A histidine on a short loop between two helices is the landmark of this site on a Staphylococcus universal stress protein. Around it lie hydrophobic side chains, an acidic helix face and a neighboring strand.

Target: MYNNILLAYDFDNSFTNVPKEIESLAAGRDNVTVTLYNVISEAELQSSVRYNNKHLEDIAEEKEHQLHPFIEELEATGVSVNVKFSSGPIKQTLLKELKDSAYDIIVMSNKRDKANLGNVLGNVTHKIANSAEIPVLIIK

Starting antibody Fv: VH: QVQLVQSGAEVKKPGASVKVSCKAFGYIPPNSLAHWVRQAPGQGLEWVGWISMKYDLIRYAQKFQGRVTMTRDTSISTAYMELSRLRSDDTAVYYCARTERDGGTYALEYWGQGTMVTVSS VL: DIQMTQSPSSVSASVGDRVTIACQASQSIRSNLNWYQQRPGKAPQLLIYKASTLESGVPSRFSGSGSGTDFTLTINSLQPEDFATYYCQQSFSESSTFGGGTKLEIK

In silico complex, binder last:
Amino acid sequence: MYNNILLAYDFDNSFTNVPKEIESLAAGRDNVTVTLYNVISEAELQSSVRYNNKHLEDIAEEKEHQLHPFIEELEATGVSVNVKFSSGPIKQTLLKELKDSAYDIIVMSNKRDKANLGNVLGNVTHKIANSAEIPVLIIK
Amino acid sequence: QVQLVQSGAEVKKPGASVKVSCKAFGYIPPNSLAHWVRQAPGQGLEWVGWISMKYDLIRYAQKFQGRVTMTRDTSISTAYMELSRLRSDDTAVYYCARTERDGGTYALEYWGQGTMVTVSS
Amino acid sequence: DIQMTQSPSSVSASVGDRVTIACQASQSIRSNLNWYQQRPGKAPQLLIYKASTLESGVPSRFSGSGSGTDFTLTINSLQPEDFATYYCQQSFSESSTFGGGTKLEIK
């Protein structure tokens, strides 16, 4: 049963197909929780501090506001949504989250927002697919 | 009126761990940071780290990496700092401090009373 | 880490004197500098934030100035309650740091 879902969000990919797939995973059950998870990279933090004078808490607040329409779309499928952030190296931090909490499945998107490469898995997605000890669902 | 109340004094042996709590009373914005600052006897202030109460984001001073763990329980407005593998030079008063405004870059407006941690063989 | 250097480490002064305490950052922190007063046996108290803004309830004899790397705290017409230790703190980076402190003693 996929009751505790980690949805690894990144702002460079499209998540438009994700709510439909989450609804299918939930299968009408009323005890499904999605943790909407984003890692704030060191590069992103350095850029935000340098150019915008914004720090981790500010970045997290802005990202949560940007995510509100998507959160509402997820909640409309009947799941509970929690928003969570971490900071650090993206792959290592994501793998640590998977070890530290009891998730049933991780969901990721490989659909680029911008015209690009086609079929190549992103570096993070590829490494998670090879390293995770729970089911990995990659949505295109 | 914001008030931060910390757990009581602790006496520990080298190698042990200590966990200090800091409970907030009154209104603090939900995305404020909880900072921990220590002061060894006769010494200055030393920043240990912060935890975001809302987002569970964390930063530790490099000196404490690997020995400190900060957690929070938002249902009781409480932040925690745990320091492991204690040494005699960890003897200090440990303060919690919080900001009134959102974000981690603002000044430490509210301070707890401090918790004396003594590490002796 | 951004290092904060306070000077002097101690100063002796009389009631009514004017005292200036300096704080220098190892790199630009813009105006992200705060000042604290700590009386013996008490927790620190915020005096000044953003280099020059007085915290509510702080007497106007306290003032702060500076930006970039060099900052000062000035106390005009010292009062008996001002004999304490003063700390600067940078809040520019995610890993905050304090200066070493300046002890202000009665002469």

We follow a ranked series of variants whose structures and binding outcomes are all computed, not measured. Numbering runs sequentially along each chain rather than following an antibody scheme.

At the start, light-chain F92 and E94 meet that histidine, target H55. Heavy-chain CDR-H2 lies across target L56, the helix carrying E57 and E64, and strand residues F85 and S86.

With heavy-chain N31K installed, the antibody is predicted to be an equivalent binder. This CDR-H1 asparagine only grazes target E57 and E61, while lysine rests against E57 and forms salt bridges with D58 and E61. Light-chain E94 loses its hydrogen bond to the target L56 backbone, which may offset the gain. The starting design remains the current lead.

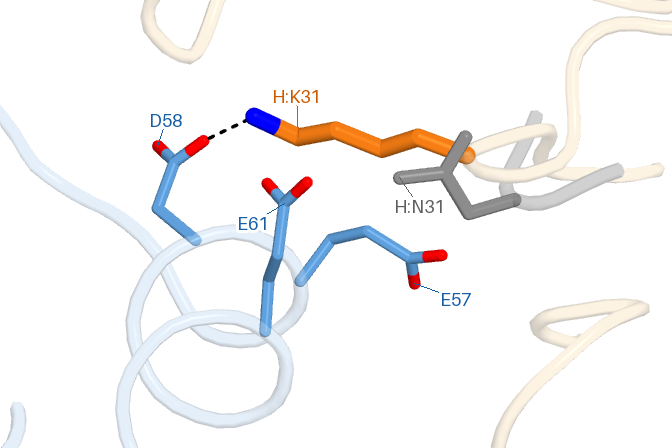
Heavy-chain N31K, with the old side chain in gray, the new in orange, and target E57, D58 and E61 in blue. These views use one predicted model apiece and draw its polar contacts as dashes; the discussion ignores those that don't recur across predictions.

Once light-chain E94W is introduced, the predicted interaction weakens sharply. The CDR-L3 glutamate fits against target L45, H55 and L56, hydrogen bonding to H55 and the L56 backbone. Tryptophan cannot be placed reliably, so its contacts are unknown, though it may be too bulky here. E94 stays.

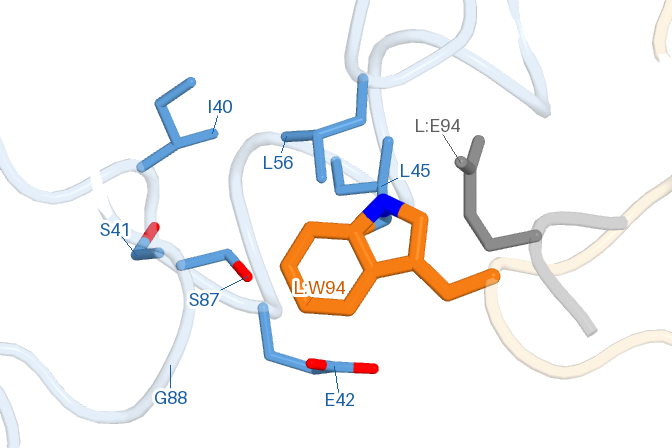
Light-chain E94W amid target residues including I40, E42, L45 and L56.

Light-chain N32V: predicted binding holds steady versus the current lead. The CDR-L1 asparagine brushes target N53, and valine makes no lasting contact, so little seems at stake. The mutation is set aside.

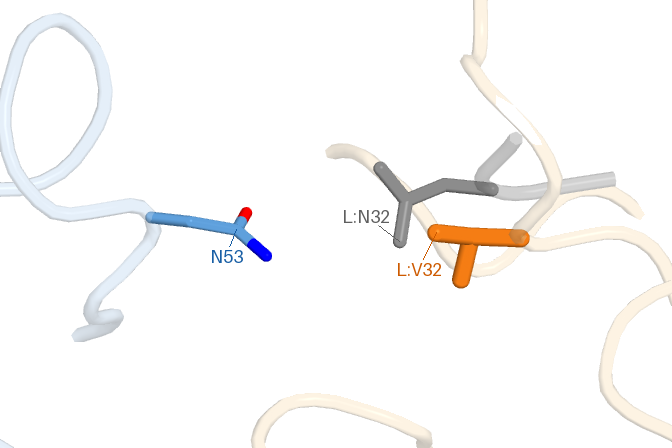
Light-chain N32V beside target N53.

With heavy-chain L57F installed, the antibody is expected to prove a superior binder. Leucine at this CDR-H2 position touches target L56, F85 and S86. Phenylalanine keeps those contacts and reaches A60, suggesting that its ring better fills the space between helix and strand. Elsewhere, light-chain N32 gains a hydrogen bond to target N53, while heavy-chain W50 leaves target L56 and heavy-chain R59 loses its bonds to target E42 and S87. This variant becomes the current lead.

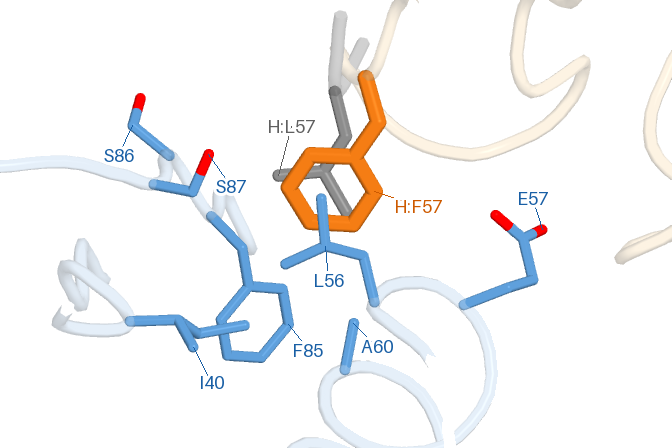
Heavy-chain L57F with target L56, A60, F85 and S86.

Once light-chain E55H is introduced, the modelled interaction strengthens. Neither side chain at this CDR-L2 position keeps in touch with the target, so the contacts do not explain the gain. The mutation is carried forward alongside heavy-chain L57F.

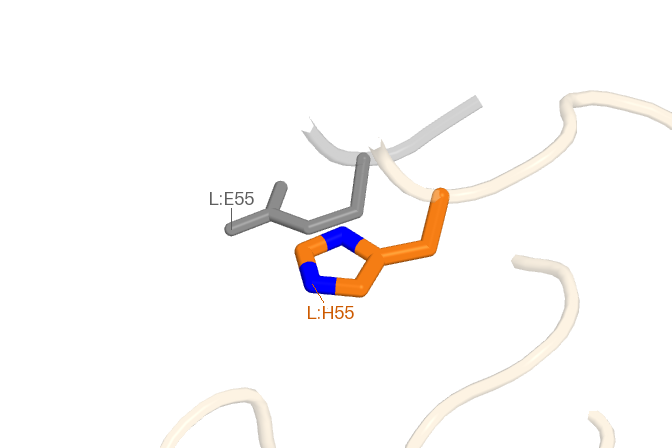
Light-chain E55H, with no target residue near enough to show.

Heavy-chain N31G: computed binding stays about level with the current lead. In that design, the asparagine leans on target E57 and hydrogen bonds to E61, whereas glycine only skims both. Heavy-chain Y106 and light-chain E94 also lose hydrogen bonds to the target backbone. With lysine and glycine both tolerated, this position appears permissive. N31 is retained.

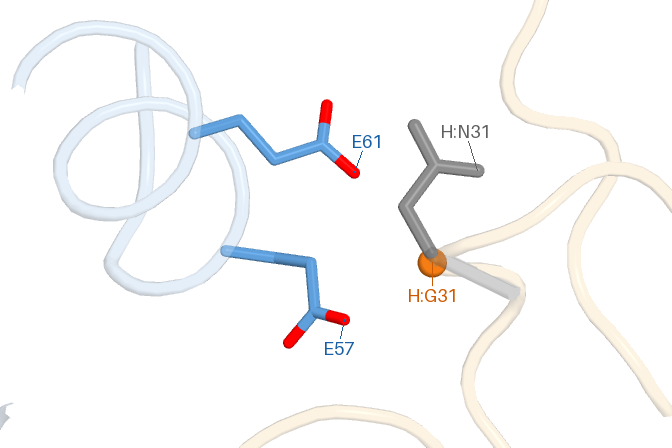
Heavy-chain N31G next to target E57 and E61.

With heavy-chain L33Y installed, the antibody is predicted to be a far inferior binder. Like the CDR-H1 leucine, tyrosine sits against target E57, and it adds a hydrogen bond to that residue's backbone. However, the salt bridge from heavy-chain D56 to target K84 disappears, as does the bond from light-chain E94 to the target L56 backbone. The rigid ring may nudge the wider interface out of place. Leucine stays.

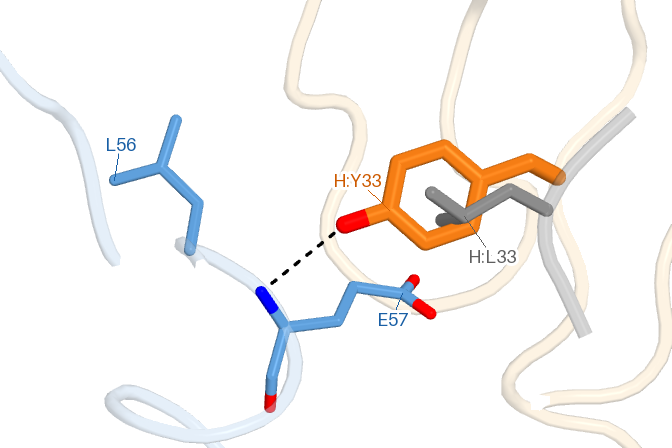
Heavy-chain L33Y beside target L56 and E57.

Once heavy-chain F57L is introduced, restoring the starting residue, the predicted interaction weakens. Leucine holds target L56, F85 and S86 but gives up A60. Heavy-chain W50 and R59 recover contacts, while heavy-chain D56 and Y106 lose bonds. This step supports the idea that the larger ring fits better, and F57 is kept.

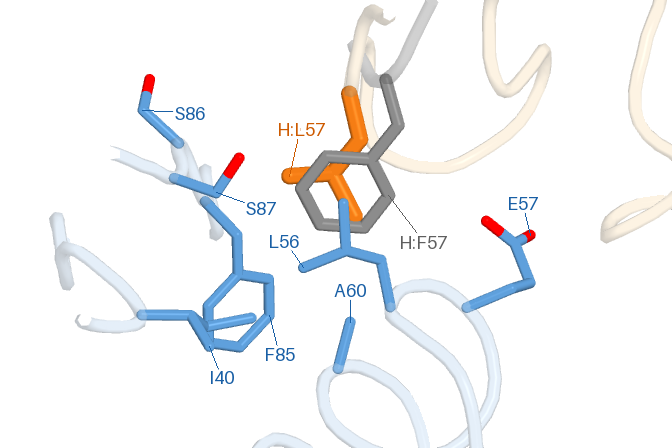
Heavy-chain F57L with target L56, A60, F85 and S86.

Light-chain E94I: predicted binding deteriorates steeply versus the current lead. Isoleucine still touches target L45 and H55, but loses L56 and the glutamate's hydrogen bonds. Heavy-chain N31 also slips off target E57. Hydrophobic contact alone seems a poor substitute for a side chain with a polar tip, and the mutation is dropped.

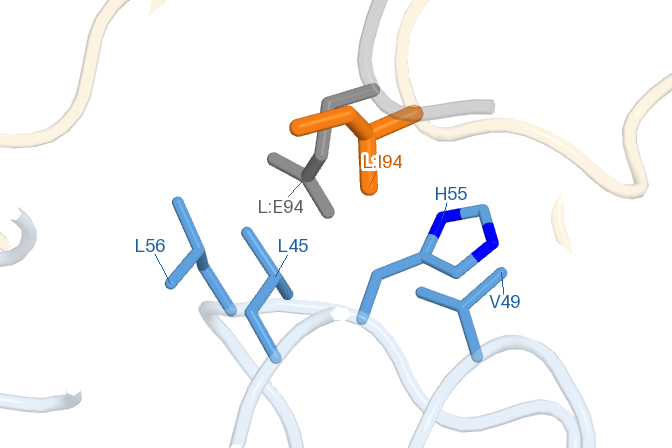
Light-chain E94I among target L45, V49, H55 and L56.

With light-chain S93N installed, the antibody is expected to be an inferior binder. Serine and asparagine both merely graze target H55 from CDR-L3, so the cost is probably indirect. Heavy-chain R59 regains its bond to target S87, but heavy-chain N31, D56 and Y106 lose interactions with target E57, K84 and H55, respectively. S93 remains.

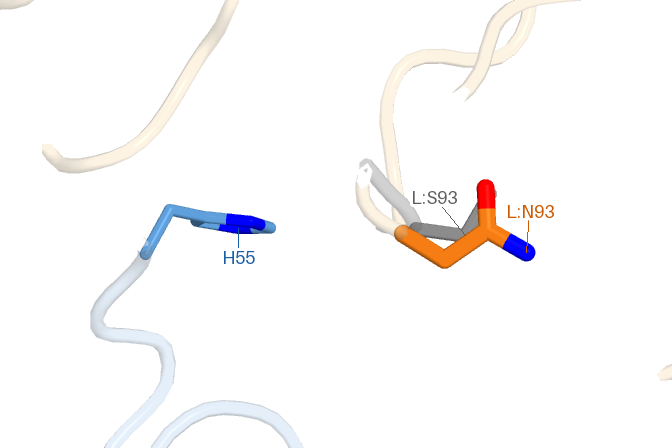
Light-chain S93N near target H55.

Once heavy-chain L33R is introduced, the computed interaction persists at about the same strength. Arginine keeps leucine's contact with target E57 and adds a salt bridge to it. Some packing is gained elsewhere, but heavy-chain N31, S52 and Y106 lose hydrogen bonds. Flexible arginine may be easier to accommodate than tyrosine, yet the trade looks even, and the current lead stands.

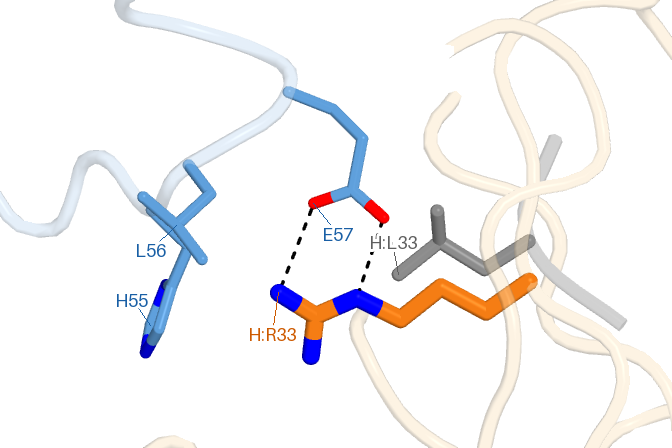
Heavy-chain L33R with target H55, L56 and E57.

Heavy-chain G103R: modelled binding holds steady versus the current lead. Neither residue engages the target consistently from this CDR-H3 position, so the new charge apparently finds no partner there. Glycine is kept.

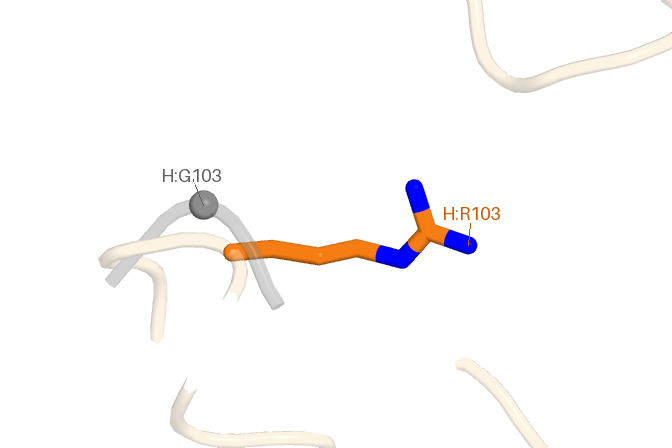
Heavy-chain G103R, with no target residue close enough to draw.

With light-chain E94V installed, the antibody is predicted to be a much poorer binder. Valine touches only target H55, losing L45, L56 and the glutamate's hydrogen bonds. It appears too short to span this patch and, like tryptophan and isoleucine, it lacks the glutamate's acidic tip. E94 stays.

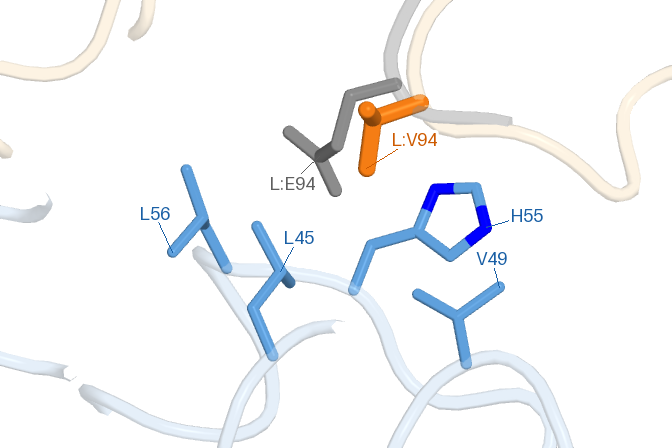
Light-chain E94V among target L45, V49, H55 and L56.

Once heavy-chain E109F is introduced, the predicted interaction strengthens. Neither glutamate nor phenylalanine makes a stable target contact from this part of CDR-H3. An effect on loop shape or overall charge is conceivable, but the contacts leave the reason open. The mutation is adopted.

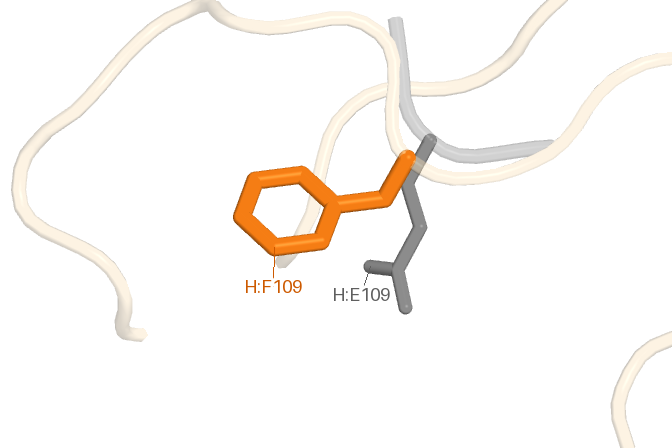
Heavy-chain E109F, with no target residue within drawing range.

The best design overall is heavy-chain L57F + heavy-chain E109F + light-chain E55H. Its interface is confidently modelled, and it is predicted to bind far better than the start.

Final Fv: VH: QVQLVQSGAEVKKPGASVKVSCKAFGYIPPNSLAHWVRQAPGQGLEWVGWISMKYDFIRYAQKFQGRVTMTRDTSISTAYMELSRLRSDDTAVYYCARTERDGGTYALFYWGQGTMVTVSS VL: DIQMTQSPSSVSASVGDRVTIACQASQSIRSNLNWYQQRPGKAPQLLIYKASTLHSGVPSRFSGSGSGTDFTLTINSLQPEDFATYYCQQSFSESSTFGGGTKLEIK

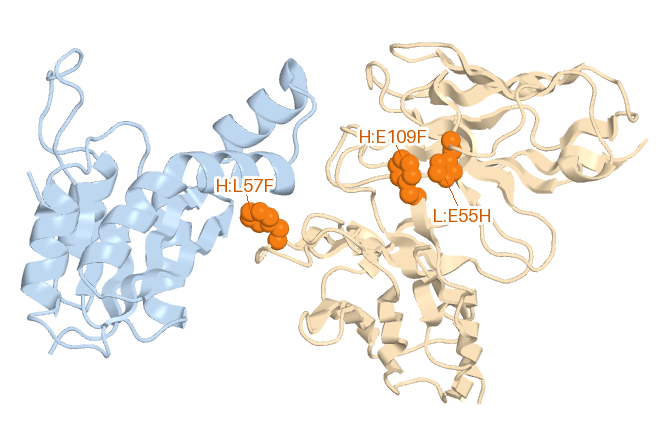
The final complex, with the target in pale blue, the antibody in pale orange and the changed side chains as orange spheres.

The predictions favor a binder that holds the target's H55 loop while covering the adjacent helix and strand. At the loop, they favor glutamate at light-chain 94, which combines reach with hydrogen bonding, supported by light-chain F92 and heavy-chain Y106. Between helix and strand, they prefer phenylalanine to leucine at heavy-chain 57, with heavy-chain Y55 alongside and heavy-chain D56 paired with target K84. Away from direct contact, they prefer light-chain H55 and heavy-chain F109 to glutamates, for reasons that remain unclear.

They argue against tryptophan, isoleucine or valine at light-chain 94, asparagine at light-chain 93 and tyrosine at heavy-chain 33, where leucine suffices. New salt bridges to the acidic helix bring no clear predicted gain, so any added contact should be weighed against what the rest of the interface gives up.